Point mutations in a nanobody designed against a winged helix-turn-helix regulator

The target is a winged helix-turn-helix transcriptional regulator from Eubacteriales, or possibly one domain of it.

Target sequence: MDAARATVKKAGENVFLSQMEYRLLLMFMRNQGKVFTREEILSIVWEDSSQFLHRNTLTVYIKRLRQKLEDNPNEPEILKTIRETGYYIDR

Starting nanobody: QVQLQESGGGLVQAGGSLRLSCAASGSISSRYSLTWYRQAPGKQREWVATMGRSGREFYASSVEGRFTLSRDNAKNTVYLQMNSLKPEDTAVYYCNLFQNGEEYWGQGTQVTVSS

Backbone model:
């Protein structure tokens, strides 16, 4: 499956995203600053929320996206967590 | 306190190029983010590209490789260089500046790409 390519440039280098990573980033970029709950993200990004969307799946994609976007994924400055609430892109 | 003025739109043939400008005036922070959106008639507004406050650039897949952000800090202006334009790029382009918890919008500039 070919990865979707919403380019992130980091020190002049392109950083390529998978299709699901891109869809997740796109949701956040369209709504920068908005805090999304896990349930909202699952509903929006996985177009049909009917099954197979495990809580751990979102956590994995957040981690992967941070690895591609952040200088230090363990201290994110872009894709942030609001404890017990959800995630947002910090503007 | 911050005003945005877009410019550089116009009519261009497919395959052509345009450079949009978003000039900011007023009290501009050194750490702002600036986003380009576009909206075609009858469609929802679409995210195009963002220059984050750290200088990191983000592009929608539909424009990746064709559009390039740049910034002139002396003029408080962010540019969107649009190359290899397609009829699908036809829209009103809006810039959005965010700083210090506040959001500002320009009035938009029309881009029309003829086939």
């Amino acid at each position: 499956m070919d990865a979707a390519r919403a380019t992130v440039k980091k020190a002049g280098e392109n950083v390529f995203l998978s299709q699901m990573e891109y869809r997740l980033l796109l949701m956040f970029m369209r709504n920068q600053g908005k805090v999304f709950t896990r349930e909202e993200i699952l509903s929006i990004v996985w177009e049909d929320s009917s099954q197979f969307l495990h809580r751990n799946t979102l956590t994995v994609y957040i981690k992967r996206l941070r690895q591609k976007l952040e200088d230090n994924p363990n201290e994110p400055e872009i894709l942030k967590t609001i404890r017990e609430t959800g995630y947002y892109i910090d503007r | 306190q911050v005003q945005l003025q877009e410019s550089g739109g116009g009519l261009v043939q497919a395959g052509g190029s345009l450079r949009l400008s978003c000039a900011a005036s007023g009290s501009i922070s050194s750490r702002y983010s600036l986003t380009w959106y576009r909206q075609a008639p009858g469609k929802q507004r679409e995210w195009v590209a963002t220059m984050g406050r750290s200088g990191r650039e983000f592009y929608a897949s539909s424009v990746e490789g064709r559009f390039t952000l740049s910034r002139d800090n002396a003029k408080n202006t962010v540019y969107l260089q649009m190359n290899s334009l397609k009829p699908e790029d036809t829209a009103v382009y809006y810039c959005n500046l965010f700083q210090n918890g506040e959001e500002y919008w320009g009035q938009g500039t029309q881009v029309t790409v003829s086939s």

The site spans the target's N-terminal segment (A6 to K9), a helical surface (Y22, L26, M29), the loop residues Q32 and I78, and the C-terminal D90 and R91. Both chains are numbered sequentially, without an antibody numbering scheme. All structures and effects on binding here are computed predictions, not measurements. Each variant is compared with the baseline, the best design so far, which changes only where stated.

(1) E57→R, in CDR2, is predicted to bind far more weakly than the baseline. The binder's E57 lies against target K9, and their backbones share a hydrogen bond. Arginine would put a positive charge beside that lysine, which may explain why the variant has no reliable pose.

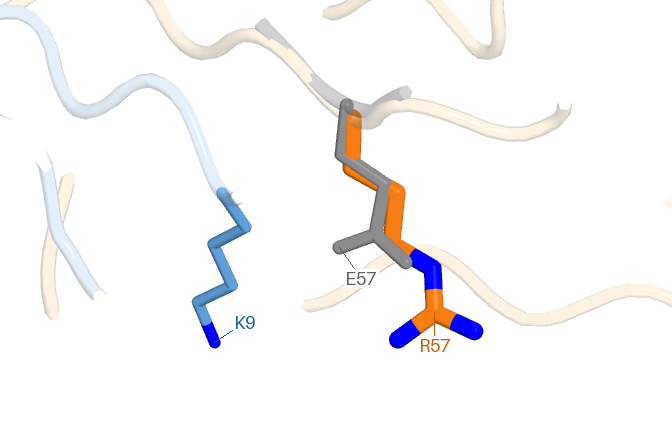
E57→R beside target K9, overlaid on the baseline pose, with the old side chain gray, the new one orange and target residues blue. Each close-up shows one of several predicted models, with close polar atoms joined by dashes; the discussion ignores those that don't recur across predictions.

(2) E103→Q, in CDR3, scores far below the baseline. The glutamate forms a salt bridge with target R91, and with glutamine the binding mode becomes uncertain. The two side chains are nearly the same size, so the missing charge is the likely cause.

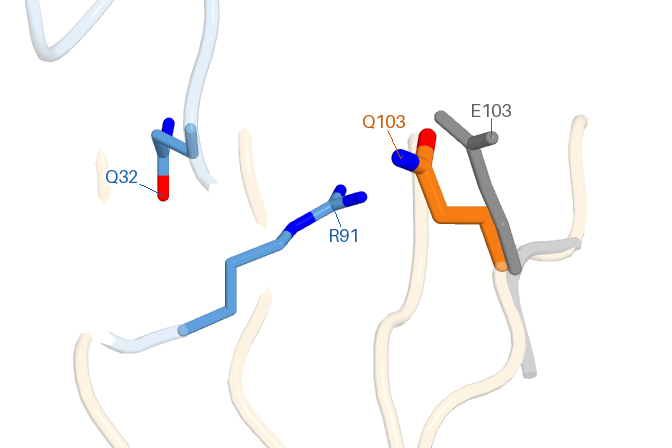
E103→Q near target Q32 and R91, overlaid on the baseline pose.

(3) F58→V, in CDR2, is expected to be a weaker binder. The phenyl ring rests on a hydrophobic patch formed by target V8, M29 and I78. Valine is also nonpolar but probably too short to fill this space, and the variant cannot be placed with confidence.

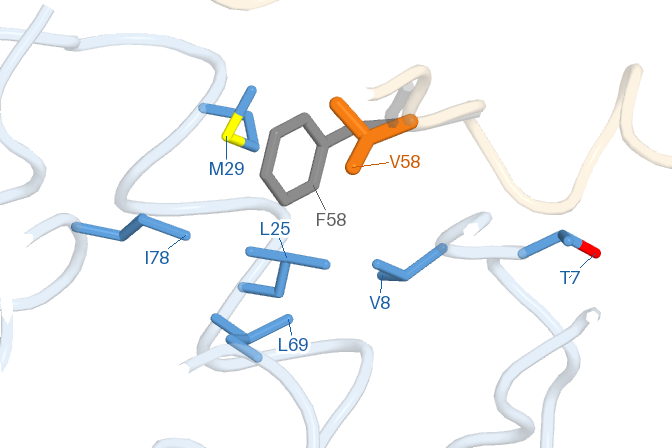
F58→V among target V8, L25, M29, L69 and I78, overlaid on the baseline pose.

(4) E57→Y is expected to hurt binding severely. No dependable pose emerges to show whether the contacts with target K9 survive. Tyrosine is neutral, so repulsion alone cannot account for the losses at this position, and glutamate's charge or shape may itself be useful.

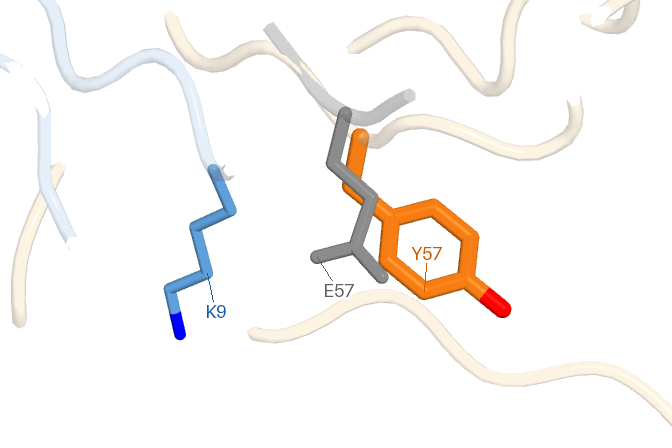
E57→Y beside target K9, overlaid on the baseline pose.

(5) R53→N, in CDR2, scores below the baseline. Although it sits near the like charge of target K80, the arginine forms a salt bridge with target D90, lies against R91 and hydrogen-bonds to the R91 backbone. Asparagine presumably lacks the reach and charge for this role, and its pose is uncertain.

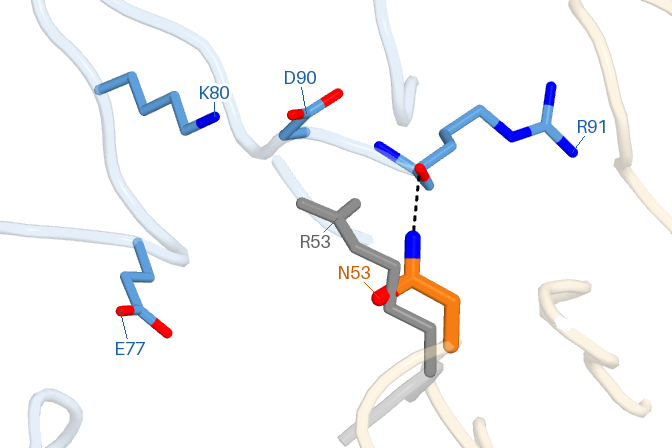
R53→N with target E77, K80, D90 and R91.

(6) With T50→D, in CDR2, the nanobody is predicted to bind much more weakly. The threonine touches target M29 and hydrogen-bonds to Q32, which suits a side chain that is part nonpolar and part polar. Aspartate may bury a charge against the methionine, though the complex is too poorly defined to confirm this.

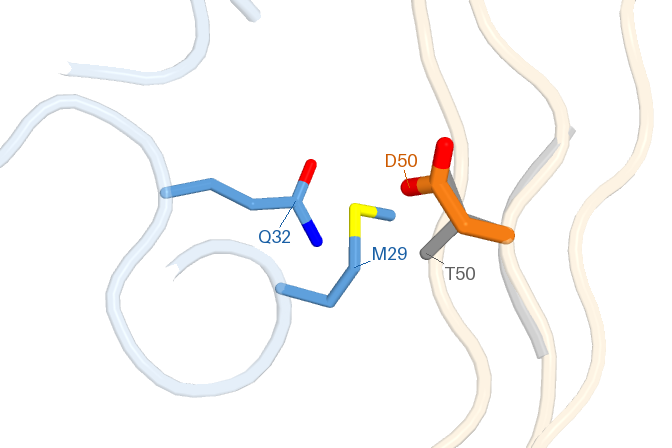
T50→D near target M29 and Q32, overlaid on the baseline pose.

(7) Y59→S, in CDR2, is expected to hurt binding. The tyrosine makes a backbone hydrogen bond with target T7 and leans on K9, whereas the serine variant has no well-defined placement. Serine could in principle keep the backbone bond, so the loss may reflect reduced bulk or a less stable binder strand.

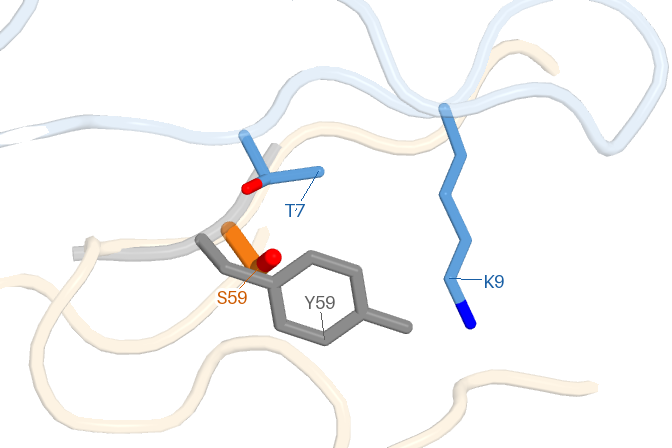
Y59→S with target T7 and K9.

(8) R53→D scores far below the baseline. It replaces the positive partner of target D90 with a negative one, and no trustworthy pose is found. Repulsion on top of a lost salt bridge would explain why it fares worse than asparagine.

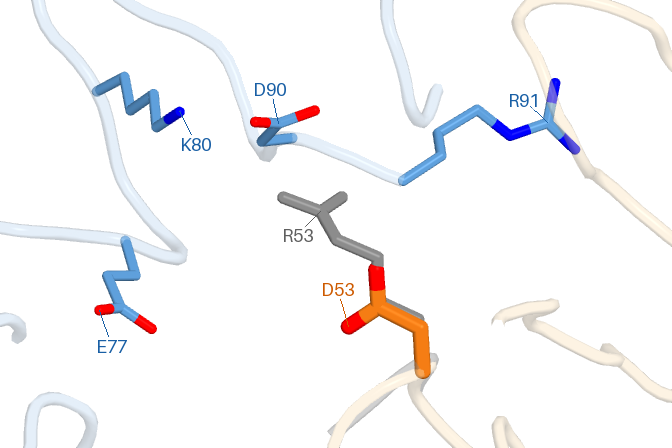
R53→D near target E77, K80, D90 and R91, overlaid on the baseline pose.

(9) R53→Q is expected to be a weaker binder. Glutamine reaches further than asparagine and can donate hydrogen bonds, yet it too leaves the pose unresolved. A neutral amide appears unable to replace the arginine's pairing with target D90.

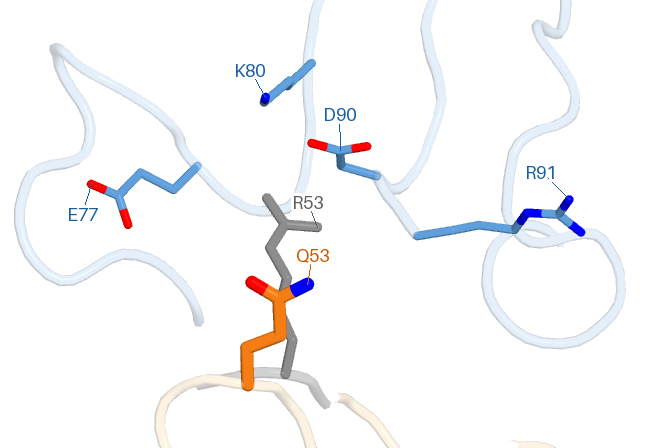
R53→Q with target E77, K80, D90 and R91.

(10) E57→P is predicted to bind far more weakly. Besides removing the carboxylate, proline lacks a backbone NH and restricts the chain's shape. This probably disrupts the backbone pairing with target K9, and the model settles on no clear arrangement.

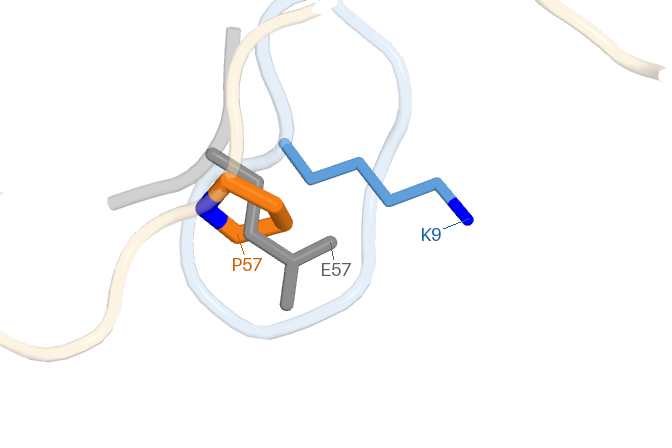
E57→P beside target K9, overlaid on the baseline pose.

(11) R56→Y, in CDR2, scores above the baseline and replaces it. The arginine contacts target V8 and I78, hydrogen-bonds to the L69 backbone and forms a salt bridge with D71. Tyrosine gives up the salt bridge, keeps the L69 bond, lies against K10, L69 and I78, and hydrogen-bonds to K10. A neutral residue may better suit these nonpolar groups and the nearby lysine. Elsewhere, binder R31 gains a salt bridge with target E77, and binder T35 loses its hydrogen bond to Q32.

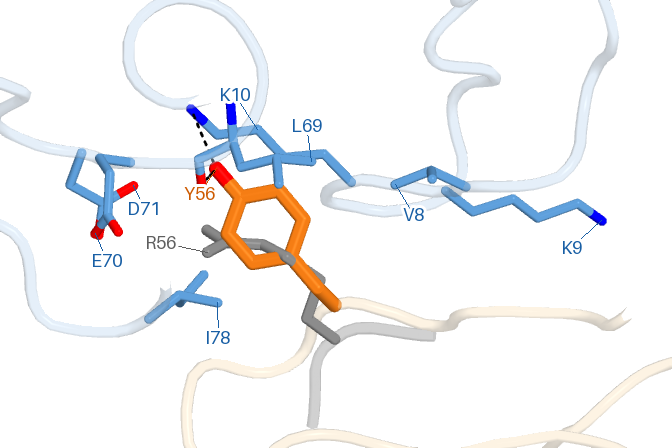
R56→Y with target V8, K10, L69, D71 and I78.

(12) Y56→L is predicted to bind much more tightly and becomes the baseline. Leucine keeps the packing against target K10, L69 and I78 but makes neither of tyrosine's hydrogen bonds. Those bonds are evidently dispensable, and a smaller uncharged side chain may fit more easily here.

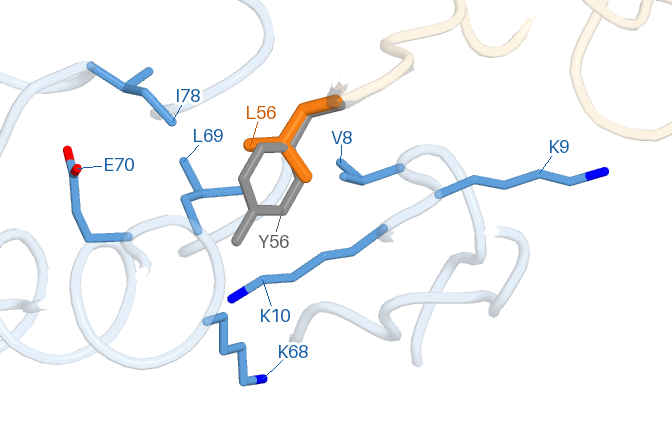
Y56→L with target K10, L69 and I78.

(13) G52→H, in CDR2, is expected to help binding and is carried forward with L56. Glycine makes no steady contact, whereas histidine rests on target I78 and hydrogen-bonds to the D90 backbone. Its ring plausibly fills unused space while offering a polar edge. Binder S54 also comes to touch I78, and the salt bridge from binder R31 to target E77 is lost.

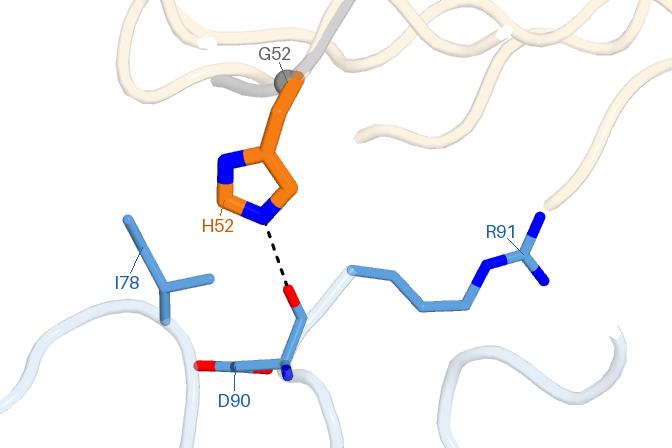
G52→H with target I78, D90 and R91.

(14) L56→T scores about level with the baseline, so leucine stays. Threonine only grazes target K10, L69, I78 and their neighbours. However, binder F58 gains contact with I78, and binder R31 and R53 form salt bridges with target E77. These shifts may compensate, and they suggest that modest size matters more at position 56 than leucine's particular packing.

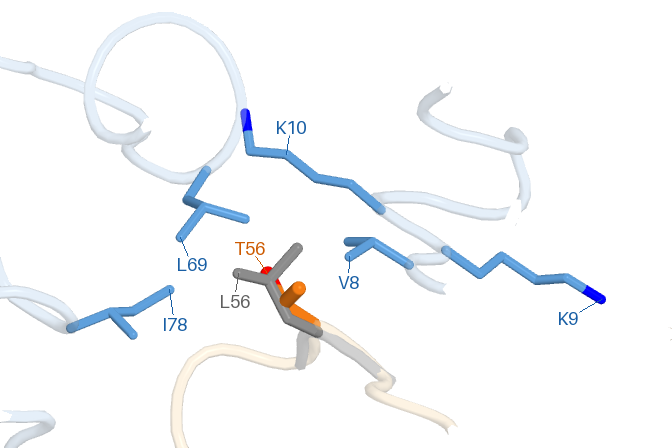
L56→T with target V8, K9, K10, L69 and I78.

(15) Y59→L leaves predicted binding essentially unchanged and is not kept. The tyrosine's contacts with target T7 and K9 give way to a faint touch on Y22, and binder L56 loses its packing on K10 and L69. In exchange, binder G55 pairs with the backbone of target A11, F58 reaches Y22, and R31 pairs with E77. The interface seems to rearrange around leucine, although the contacts do not establish why serine, in an earlier baseline, fared worse.

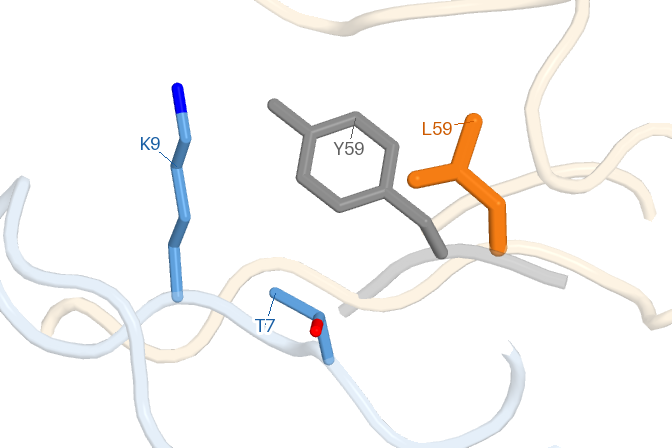
Y59→L with target T7 and K9.

(16) N96→D, in CDR3, is expected neither to help nor to hurt, and asparagine is retained. The hydrogen bond to target R91 becomes a salt bridge. Because binder E103 already pairs with that arginine, further negative charge may add too little to repay its loss of surrounding water.

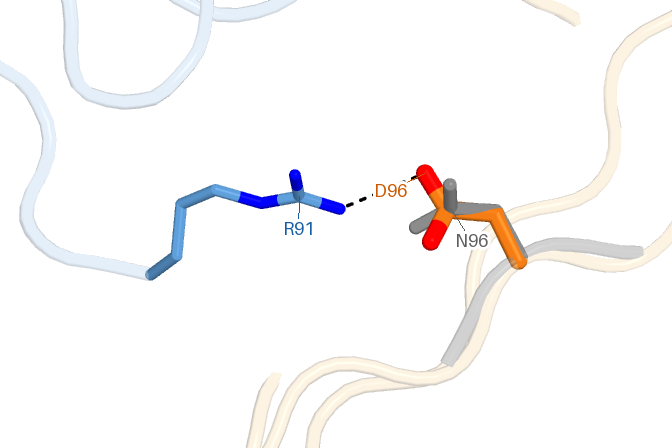
N96→D with target R91.

(17) F58→Y is expected to be a much weaker binder. In this baseline the phenylalanine nestles among target V8, L25, M29 and L69, and tyrosine retains only M29. The framework also loses packing, from binder W47 on target L26 and R30 and from S61 on Y22. The added hydroxyl probably finds neither room nor a polar partner in the hydrophobic patch.

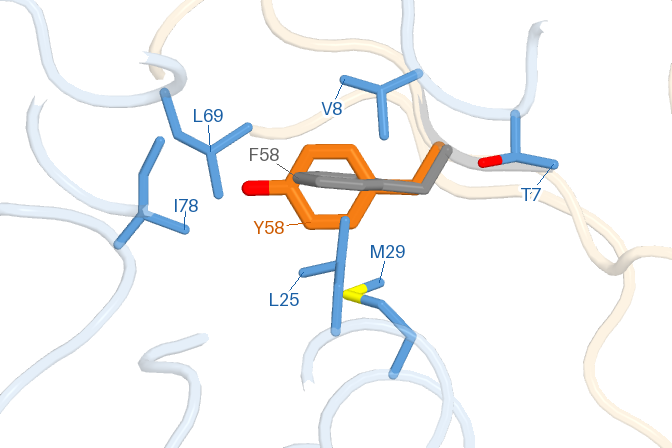
F58→Y with target V8, L25, M29 and L69.

(18) R53→D, now alongside H52 and L56, again scores far below the baseline. Here the arginine pairs with target D90, lies on R91 and hydrogen-bonds to the backbones of E77 and R91. Aspartate merely brushes R91, and binder F58 loses contact with target L69. A short acid seems poorly suited to these carboxylate and backbone partners in either background.

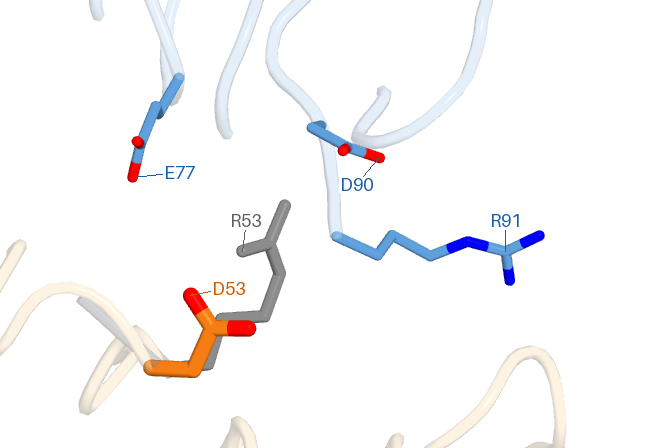
R53→D with target E77, D90 and R91.

(19) F98→L, in CDR3, is predicted to bind far more weakly. Both side chains touch target R91. Elsewhere, binder S61 loses packing on target Y22, while binder R31 gains a salt bridge with E77. These contacts do not explain so large a drop. One possibility is a cation–π interaction with R91, which an aromatic ring can make and leucine cannot.

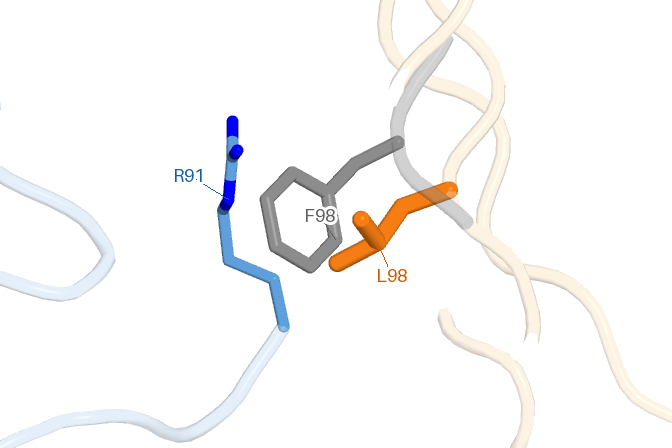
F98→L with target R91.

The best design is variant 13, which differs from the start by G52→H and R56→L. It scores far above the starting nanobody, and its interface is modelled with confidence.

Final sequence: QVQLQESGGGLVQAGGSLRLSCAASGSISSRYSLTWYRQAPGKQREWVATMHRSGLEFYASSVEGRFTLSRDNAKNTVYLQMNSLKPEDTAVYYCNLFQNGEEYWGQGTQVTVSS

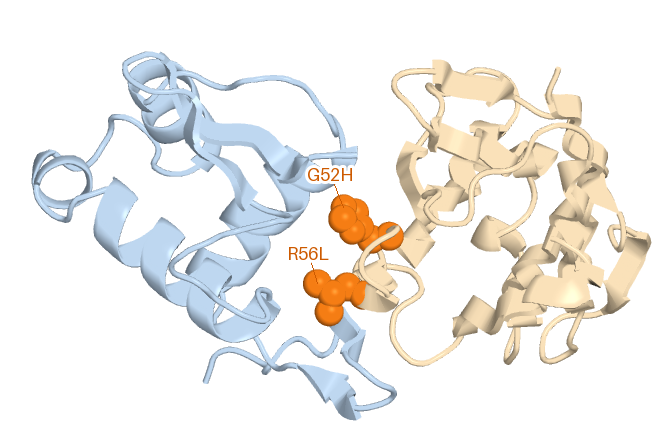
The final complex, with the target pale blue, the binder pale orange and the side chains that differ from the start as orange spheres.

The predictions favor a binder that covers the target's hydrophobic patch and engages the charged residues around it. Binder position 58 does best with phenylalanine, set against target V8, L25, M29 and L69, with T50 nearby bridging M29 and Q32. Position 56 favors a modest, uncharged side chain such as leucine or threonine, and histidine at 52 adds contact with target I78 and the D90 backbone. Along the target's N-terminal segment, glutamate is preferred at binder position 57, while position 59 accepts tyrosine or leucine. At the target's C-terminus, the predictions favor binder R53 opposite D90, and both the charge of E103 and the ring of F98 against R91. Position 96 can be asparagine or aspartate.

The changes predicted to weaken binding, and so to be avoided, are valine or tyrosine at binder position 58, aspartate at 50, an amide or especially an acid at 53, arginine, tyrosine or proline at 57, serine at 59, leucine at 98 and glutamine at 103.